# Reading an antibody interface on a GNAT acetyltransferase

The target, a GNAT family acetyltransferase from Hyphomicrobiales: MNFAITEIEGEADDFAASLNAMLDAAALELDKPFIETPLHLRADAGDGALIGGLAACTMQGWLFVRYLVVAEGRRGSGLGRAMMLRAEEIARDRGLVGVYLDTFDFQAPRFYASMGYIECGRLPAAGGAPQRIWFAKTFQTSE

The starting antibody Fv: VH: DVQLQESGPGLVKPSQSLSLTCSVTGYSITSPNLWSWIRQFPGNKLEWMGYISENGNTLFNPSLKSRFSITRDTSKNQFFLKLNSVTTEDTATYYCTRENGDKLAIDFWGQGTSVTVSS VL: DIQLTQTTSSLSASLGDRVTISCRASQDVNKYLNWYQQKPDGTVKLLIYYSSNLQSGVPSRFTASGSGRDYSLAISNLEQEDIATYFCQQEVTSSATFGGGTKLEIK

Predicted structure:
């Protein structure tokens, strides 16, 4: 069987979307559809300025936190923790099994450890490249 | 107010195990934070040894390898250090600490307990 | 691991002086850099967190700044109670590391 492998130049948003659709269809055939419901939190100062935010979605029974940002002048104020706790509360109310995220080893990963998240994987150390770290927290099940 | 107090033997013989207790008052060790052991060698060098989190997860300094463990008793609001196979190089002042997760800083230190490893 | 270097191991100054203590990291610590004071009796207190934030109860004569790899602690109007050793410490990685300390004496 003959085939060719070529690199696509430039932005390939339509191509990536077509691959995602193919994977969605395959997941649906397995009765595991990728249904992603967003959960976004916004924190604003009294003057309406955006001072922080959290962007997440549901992912196969988990809440995946994609972004957590606290404005430079608001770090150490408890805002990051407050947004994570609110996201966890909403995830519990939606019946999700837990929360997961990834961050780099230079992005203060002890923040997540201090909130009871467990490192469940990381990239191996290689050539001085930063290591991406995956964290997860499961909600306790009663039965 | 949060207070941490170390207790345990001040003298340990080489090859034995060092065990220390940190008693915490004014704050539950099951509340969000990291609970750590830090030691200071003669000559003032500080070394973070490891932490135990609010739900019992641990991370240890790789330099201690498998010699070191942290456990806790939540009913007594205490956490513990165990360091096996000690040598004279383990002579230090040992501190237990609370790391504040919002500040990412150690905001409470115990008073420290001096431990000498000697025959 | 990240190494923190405090090149001045001891420092002597007079009451009322202003002193500056430096800390240099082996890589960018993105302002996750703290300062601690250790008194001669061995007690340790947090002074500064996140590069420049003053811990509650710490006198305002303590200030700090820095970014990237270079950080400093300044103490104005030195008082006798400032006799101590000062340590920097990073929180950017999973392991915490400390500088070697700078001992301050009042002459």
């Amino acid at each position: 069987m003959n085939f060719a492998i070529t690199e696509i130049e430039g932005e390939a948003d339509d191509f990536a979307a077509s691959l995602n659709a193919m994977l969605d269809a395959a997941a649906l055939e397995l009765d595991k559809p990728f249904i992603e419901t967003p959960l976004h939190l916004r924190a604003d100062a009294g003057d309406g300025a955006l001072i922080g935010g959290l962007a997440a979605c549901t992912m196969q029974g988990w809440l995946f936190v994609r972004y957590l940002v606290v404005a430079e002048g608001r770090r150490g104020s408890g805002l990051g923790r407050a947004m994570m706790l609110r996201a966890e509360e909403i995830a519990r109310d939606r019946g999700l099994v837990g929360v997961y995220l990834d961050t780099f080893d230079f992005q203060a990963p002890r923040f997540y450890a201090s909130m009871g998240y467990i490192e469940c994987g990381r990239l191996p150390a290689a050539g001085g490249a930063p290591q991406r770290i995956w964290f997860a927290k499961t909600f306790q099940t009663s039965e | 107010d949060v207070q941490l107090q170390e207790s345990g033997p001040g003298l340990v013989k080489p090859s034995q195990s060092l065990s220390l207790t940190c008693s915490v008052t004014g704050y539950s060790i099951t509340s969000p934070n990291l609970w750590s052991w830090i030691r200071q060698f003669p000559g003032n060098k500080l070394e973070w040894m490891g932490y135990i989190s609010e739900n019992g997860n641990t991370l240890f300094n790789p330099s201690l390898k498998s010699r070191f463990s942290i456990t806790r008793d939540t009913s007594k609001n205490q956490f513990f250090l165990k360091l096996n196979s000690v040598t004279t190089e383990d002579t230090a002042t040992y501190y237990c600490t609370r790391e504040n997760g919002d500040k990412l800083a150690i905001d409470f230190w115990g008073q420290g307990t001096s431990v000498t490893v000697s025959s | 691991d990240i190494q923190l270097t405090q090149t001045t191991s001891s420092l002597s100054a007079s009451l009322g002086d202003r002193v500056t203590i430096s800390c240099r990291a082996s890589q960018d610590v993105n302002k996750y850099l703290n300062w601690y004071q250790q008194k001669p009796d061995g007690t340790v207190k947090l002074l500064i967190y996140y590069s420049s934030n003053l811990q509650s109860g710490v006198p305002s004569r303590f200030t700090a700044s820095g970014s990237g790899r270079d950080y400093s602690l300044a103490i104005s109007n030195l008082e006798q109670e400032d006799i101590a050793t000062y340590f920097c410490q990073q929180e950017v990685t999973s392991s915490a590391t400390f500088g070697g300390g700078t001992k301050l004496e009042i002459k």

The site spans the target's helical residues R110, F111, A113 and S114, their flanking loops, and a second stretch from E72 to R81. H: and L: mark the antibody's heavy and light chains, each numbered sequentially; unprefixed residues are the target's. All structures and effects here are computed, and none has been confirmed by experiment.

Each variant is compared with the baseline, the best design so far.

## 1. H:N57M

H:N57, in CDR-H2, rests against the strand residue I118. With methionine there, predicted binding is unchanged, and the baseline stays. H:M57 still touches I118, a reasonable hydrophobic pairing, but the contacts of H:L34 with R110 and H:N55 with G116 loosen, perhaps cancelling any gain.

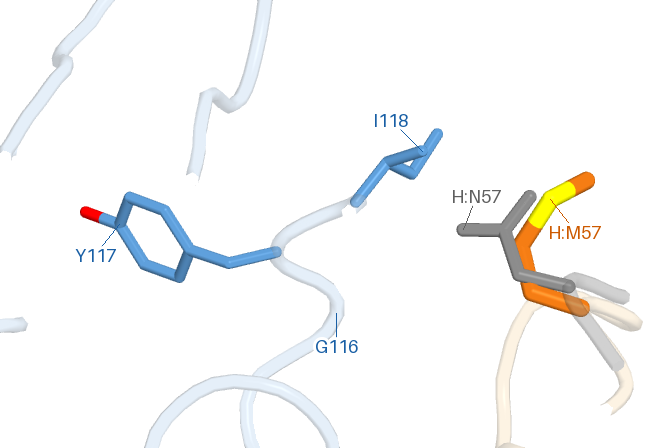
H:N57M near G116, Y117 and I118, with the old side chain gray, the new one orange and target residues blue. Dashes in these pictures mark polar contacts in a single prediction; the text goes by what most predictions agree on, which may be fewer bonds.

## 2. L:Y49L and L:Y50E

Framework residue L:Y49 lies against G76, while L:Y50 in CDR-L2 hydrogen-bonds to E72 and R75. The pair is predicted to be severely damaging, leaving no reliable binding geometry. Two aromatic surfaces disappear, and although glutamate might suit R75, it could repel E72.

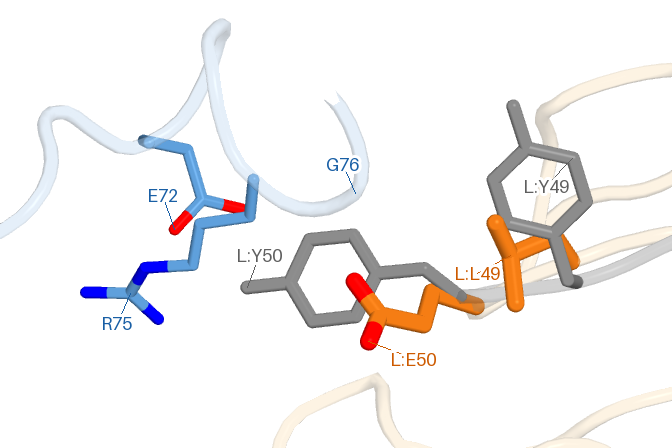
L:Y49L and L:Y50E overlaid on the baseline's pose, with E72, R75 and G76.

## 3. H:L104R and L:Y32F

H:L104 in CDR-H3 nestles against R110 and F111, and L:Y32 in CDR-L1 meets A108. Predicted binding is greatly reduced, and the antibody's placement becomes uncertain. Putting a positive charge beside R110 seems more disruptive than removing a tyrosine hydroxyl, but neither substitution is tested alone.

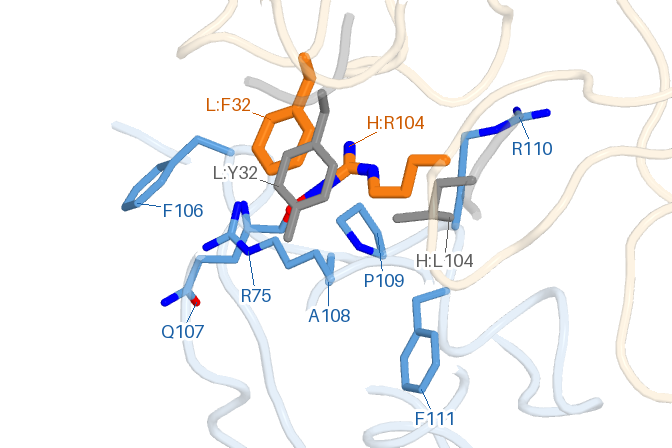
H:L104R and L:Y32F beside R75, A108, R110 and F111.

## 4. H:G101H and L:K31M

H:G101 in CDR-H3 only grazes F111 and S114; L:K31 in CDR-L1 forms a salt bridge with E72. This variant underperforms badly in silico, with no dependable docking. Methionine cannot supply the charge pair, and histidine may not fit where glycine sat.

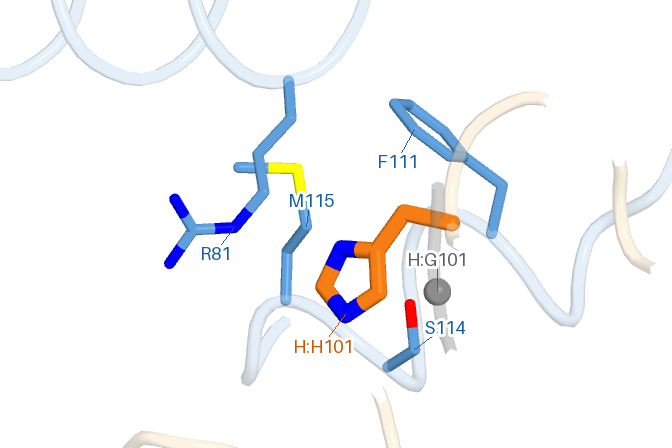
H:G101H with R81, F111, S114 and M115.

## 5. H:E99I and L:Y50H

H:E99 in CDR-H3 makes a salt bridge with R110, and L:Y50 bridges E72 and R75. The predicted effect is negative, and the new contacts cannot be read with confidence. Isoleucine removes one of R110's acidic partners, while the shorter histidine may not reach both of tyrosine's.

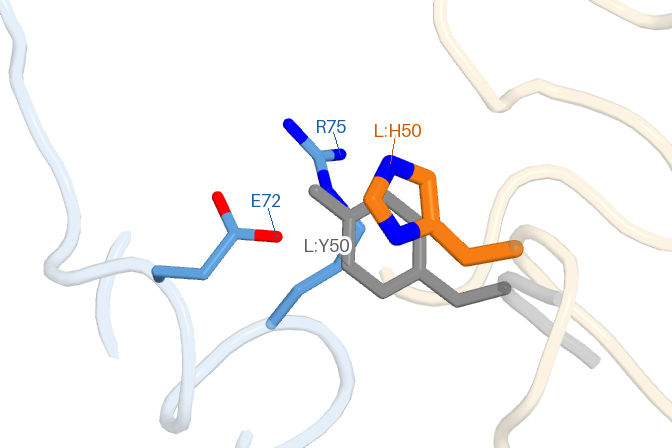
L:Y50H next to E72 and R75.

## 6. H:G101F and H:D102N

H:G101 skims the helix at F111 and S114, and its neighbour H:D102 sits against G78 and R81. The modelled interface deteriorates sharply, with no trustworthy arrangement emerging. Crowding by the phenyl ring and loss of negative charge near R81 are both plausible causes.

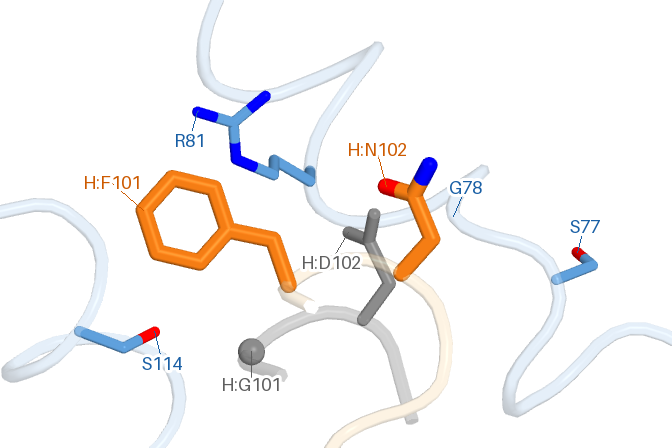
H:G101F and H:D102N among S77, G78, R81 and S114.

## 7. H:N33G

H:N33 in CDR-H1 shares a backbone-to-backbone hydrogen bond with S114. Glycine is predicted to be tolerated, though it does not displace the baseline. The bond survives, as one would expect of an interaction that needs no side chain.

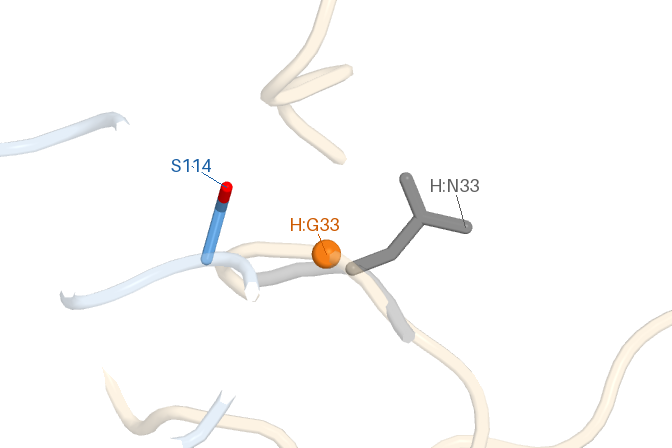
H:N33G opposite S114.

## 8. H:N33R and H:K103Y

H:N33 holds S114 through its backbone, and H:K103 in CDR-H3 just brushes G76. Predicted binding is much reduced, and the complex has no well-defined orientation. Since glycine suffices at H:33, losing asparagine is an unlikely explanation. Arginine may be unwelcome near R81, or tyrosine may disturb CDR-H3.

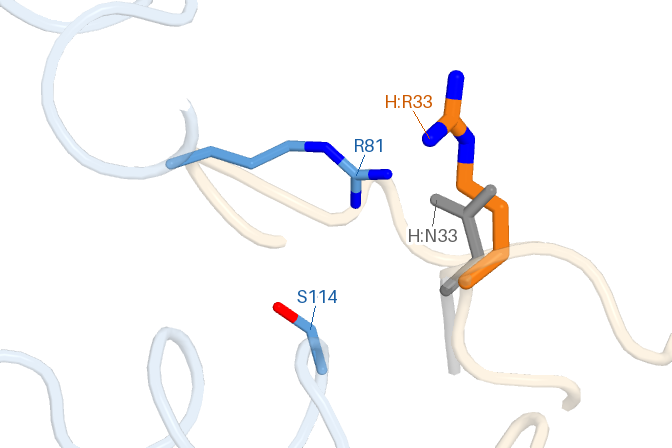
H:N33R superimposed on the baseline's pose, with R81 and S114.

## 9. H:P32F

H:P32 in CDR-H1 leans on R81. With phenylalanine, the modelled interface improves, and this becomes the baseline. The ring keeps R81 and also reaches L85, probably burying more hydrophobic surface on that helix. H:D102 gains a salt bridge to R81, while L:K31 fits less closely against E72.

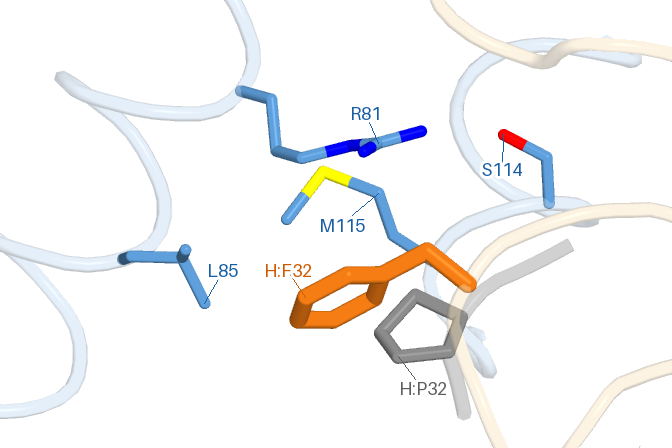
H:P32F with R81, L85, S114 and M115.

## 10. H:L34F

H:L34, also in CDR-H1, fits against R110, A113 and S114. Here the predicted effect of phenylalanine is strongly negative, and no convincing complex forms. Leucine already lies close to the helix, so a wider, rigid ring probably lacks room.

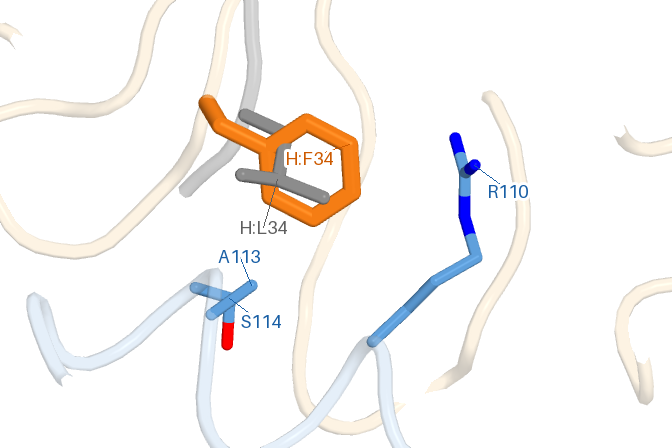
H:L34F placed on the baseline's pose, against R110, A113 and S114.

## 11. H:G101L and L:E91V

H:G101 makes glancing contact with F111 and S114, and L:E91 in CDR-L3 pairs its charge with R110. The combination is predicted to be very damaging, with the binding mode unresolved. Losing the salt bridge could explain this. So could bulk at H:101, since all three larger residues fare poorly, though always alongside the removal of a charge.

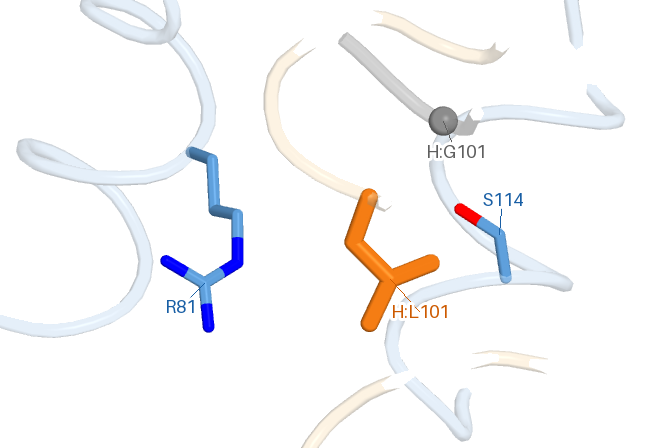
H:G101L between R81 and S114.

## 12. H:S31N and H:E54M

H:S31 in CDR-H1 has no consistent target contact; H:E54 in CDR-H2 lies over M115 and G116. The variant outperforms the baseline in silico, so both substitutions carry forward. H:N31 still has no stable partner, H:M54 covers the same two residues, and L:N53 gains a hydrogen bond to the R75 backbone. Methionine may suit this uncharged patch better than glutamate, but the credit cannot be divided.

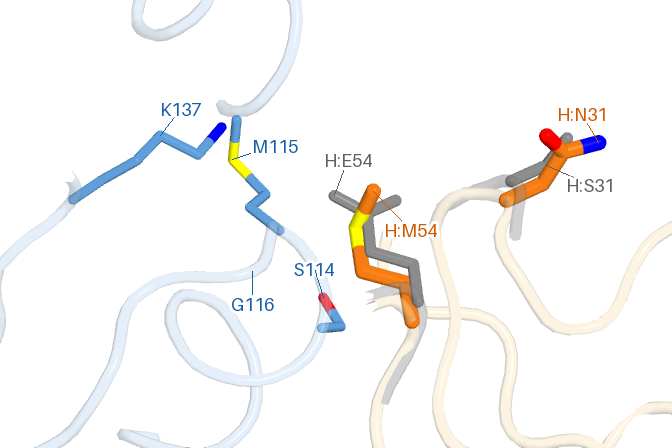
H:S31N and H:E54M near S114, M115, G116 and K137.

## 13. H:N57I and H:E99W

H:N57 touches I118, and H:E99 is salt-bridged to R110. Predicted binding is reduced. Isoleucine retains I118, and tryptophan spreads over R110, F111 and S114. However, the salt bridge is gone, H:Y51 and H:L104 lose contact with R110, and L:Y50 loses its hydrogen bond to E72. The ring's extra surface apparently does not repay those losses.

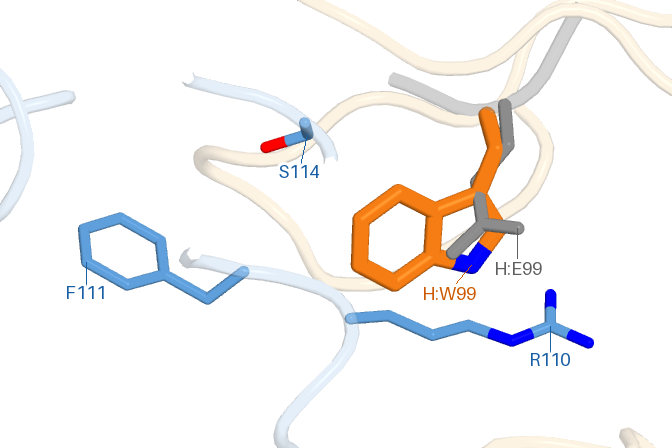
H:E99W against R110, F111 and S114.

## 14. H:K103H and L:K31H

H:K103 sits at the fringe near G76, whereas L:K31 forms its salt bridge with E72. The modelled interface deteriorates. H:H103 remains peripheral, and L:H31 scarcely reaches E72. L:Y49, L:Y50 and L:N53 also lose interactions along this stretch, suggesting that a short, mostly neutral histidine anchors it less well than lysine.

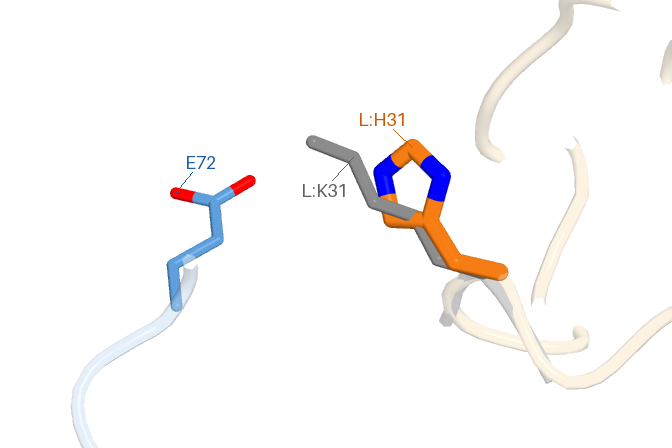
L:K31H facing E72.

## 15. H:S36H and L:Y32S

H:S36 in CDR-H1 lightly contacts R110, and L:Y32 rests on A108. This pair underperforms in silico. Histidine gains a hydrogen bond to R110, but serine leaves A108 and only brushes R75. H:W48 also loses R110, L:Y49 loses G76, and L:Y50 loses its hydrogen bond to R75. The lost packing probably outweighs the new bond.

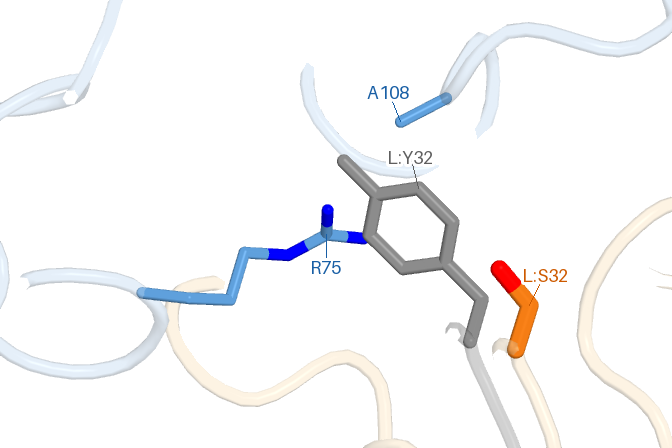
L:Y32S with R75 and A108.

## 16. H:E99D and L:S95Y

H:E99 supplies a salt bridge to R110, which L:S95 in CDR-L3 only grazes. The pair is predicted to be advantageous and becomes the baseline. Aspartate preserves the bridge, L:E91 now lies closer against R110, and L:Y49 slips off G76. The shorter acid may let R110 settle better. L:Y95 has no lasting target contact, so the contacts do not reveal its contribution.

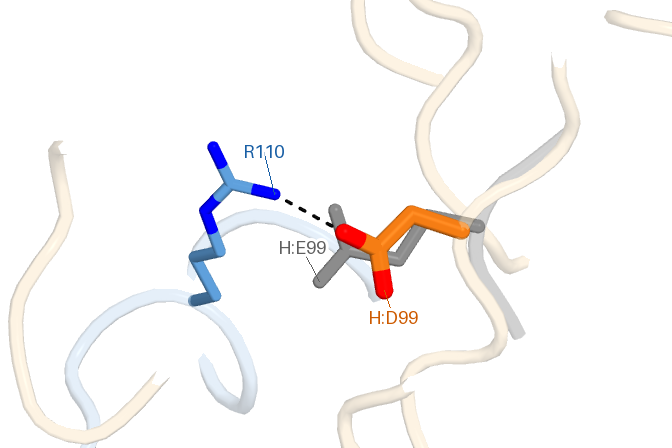
H:E99D beside R110.

## What the predictions favor

The best design overall is variant 16, carrying H:S31N, H:P32F, H:E54M, H:E99D and L:S95Y. Its predicted binding is greatly improved over the start, and its interface is modelled with confidence.

Its sequence: VH: DVQLQESGPGLVKPSQSLSLTCSVTGYSITNFNLWSWIRQFPGNKLEWMGYISMNGNTLFNPSLKSRFSITRDTSKNQFFLKLNSVTTEDTATYYCTRDNGDKLAIDFWGQGTSVTVSS VL: DIQLTQTTSSLSASLGDRVTISCRASQDVNKYLNWYQQKPDGTVKLLIYYSSNLQSGVPSRFTASGSGRDYSLAISNLEQEDIATYFCQQEVTSYATFGGGTKLEIK

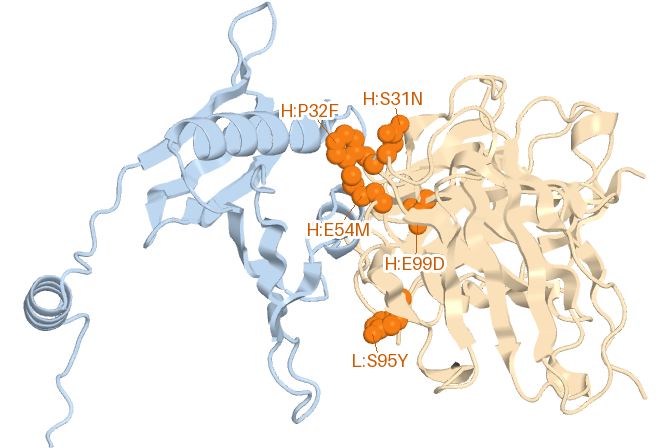
The whole final complex, with the target pale blue, the antibody pale orange and side chains that differ from the start as orange spheres.

R110 is the centre of the site. The predictions favor acids at H:99 and L:91 to meet its charge, with H:L34, H:W48, H:Y51 and H:L104 packed around it. At the edges, they favor an acid at H:102 for R81, lysine at L:31 for E72, and tyrosines at L:50 for E72 and R75 and at L:32 for A108. Much of this rests on paired substitutions, so individual roles remain inferences.

Added hydrophobic surface looks useful at H:32, where phenylalanine covers R81, L85 and, in the final design, M115, and possibly at H:54. H:33 works through its backbone and accepts glycine, while H:57 accepts methionine.

The predictions argue against an aromatic ring at H:34 and, less directly, against enlarging H:G101, placing arginine near R110 or R81, or trading a salt bridge for hydrophobic bulk.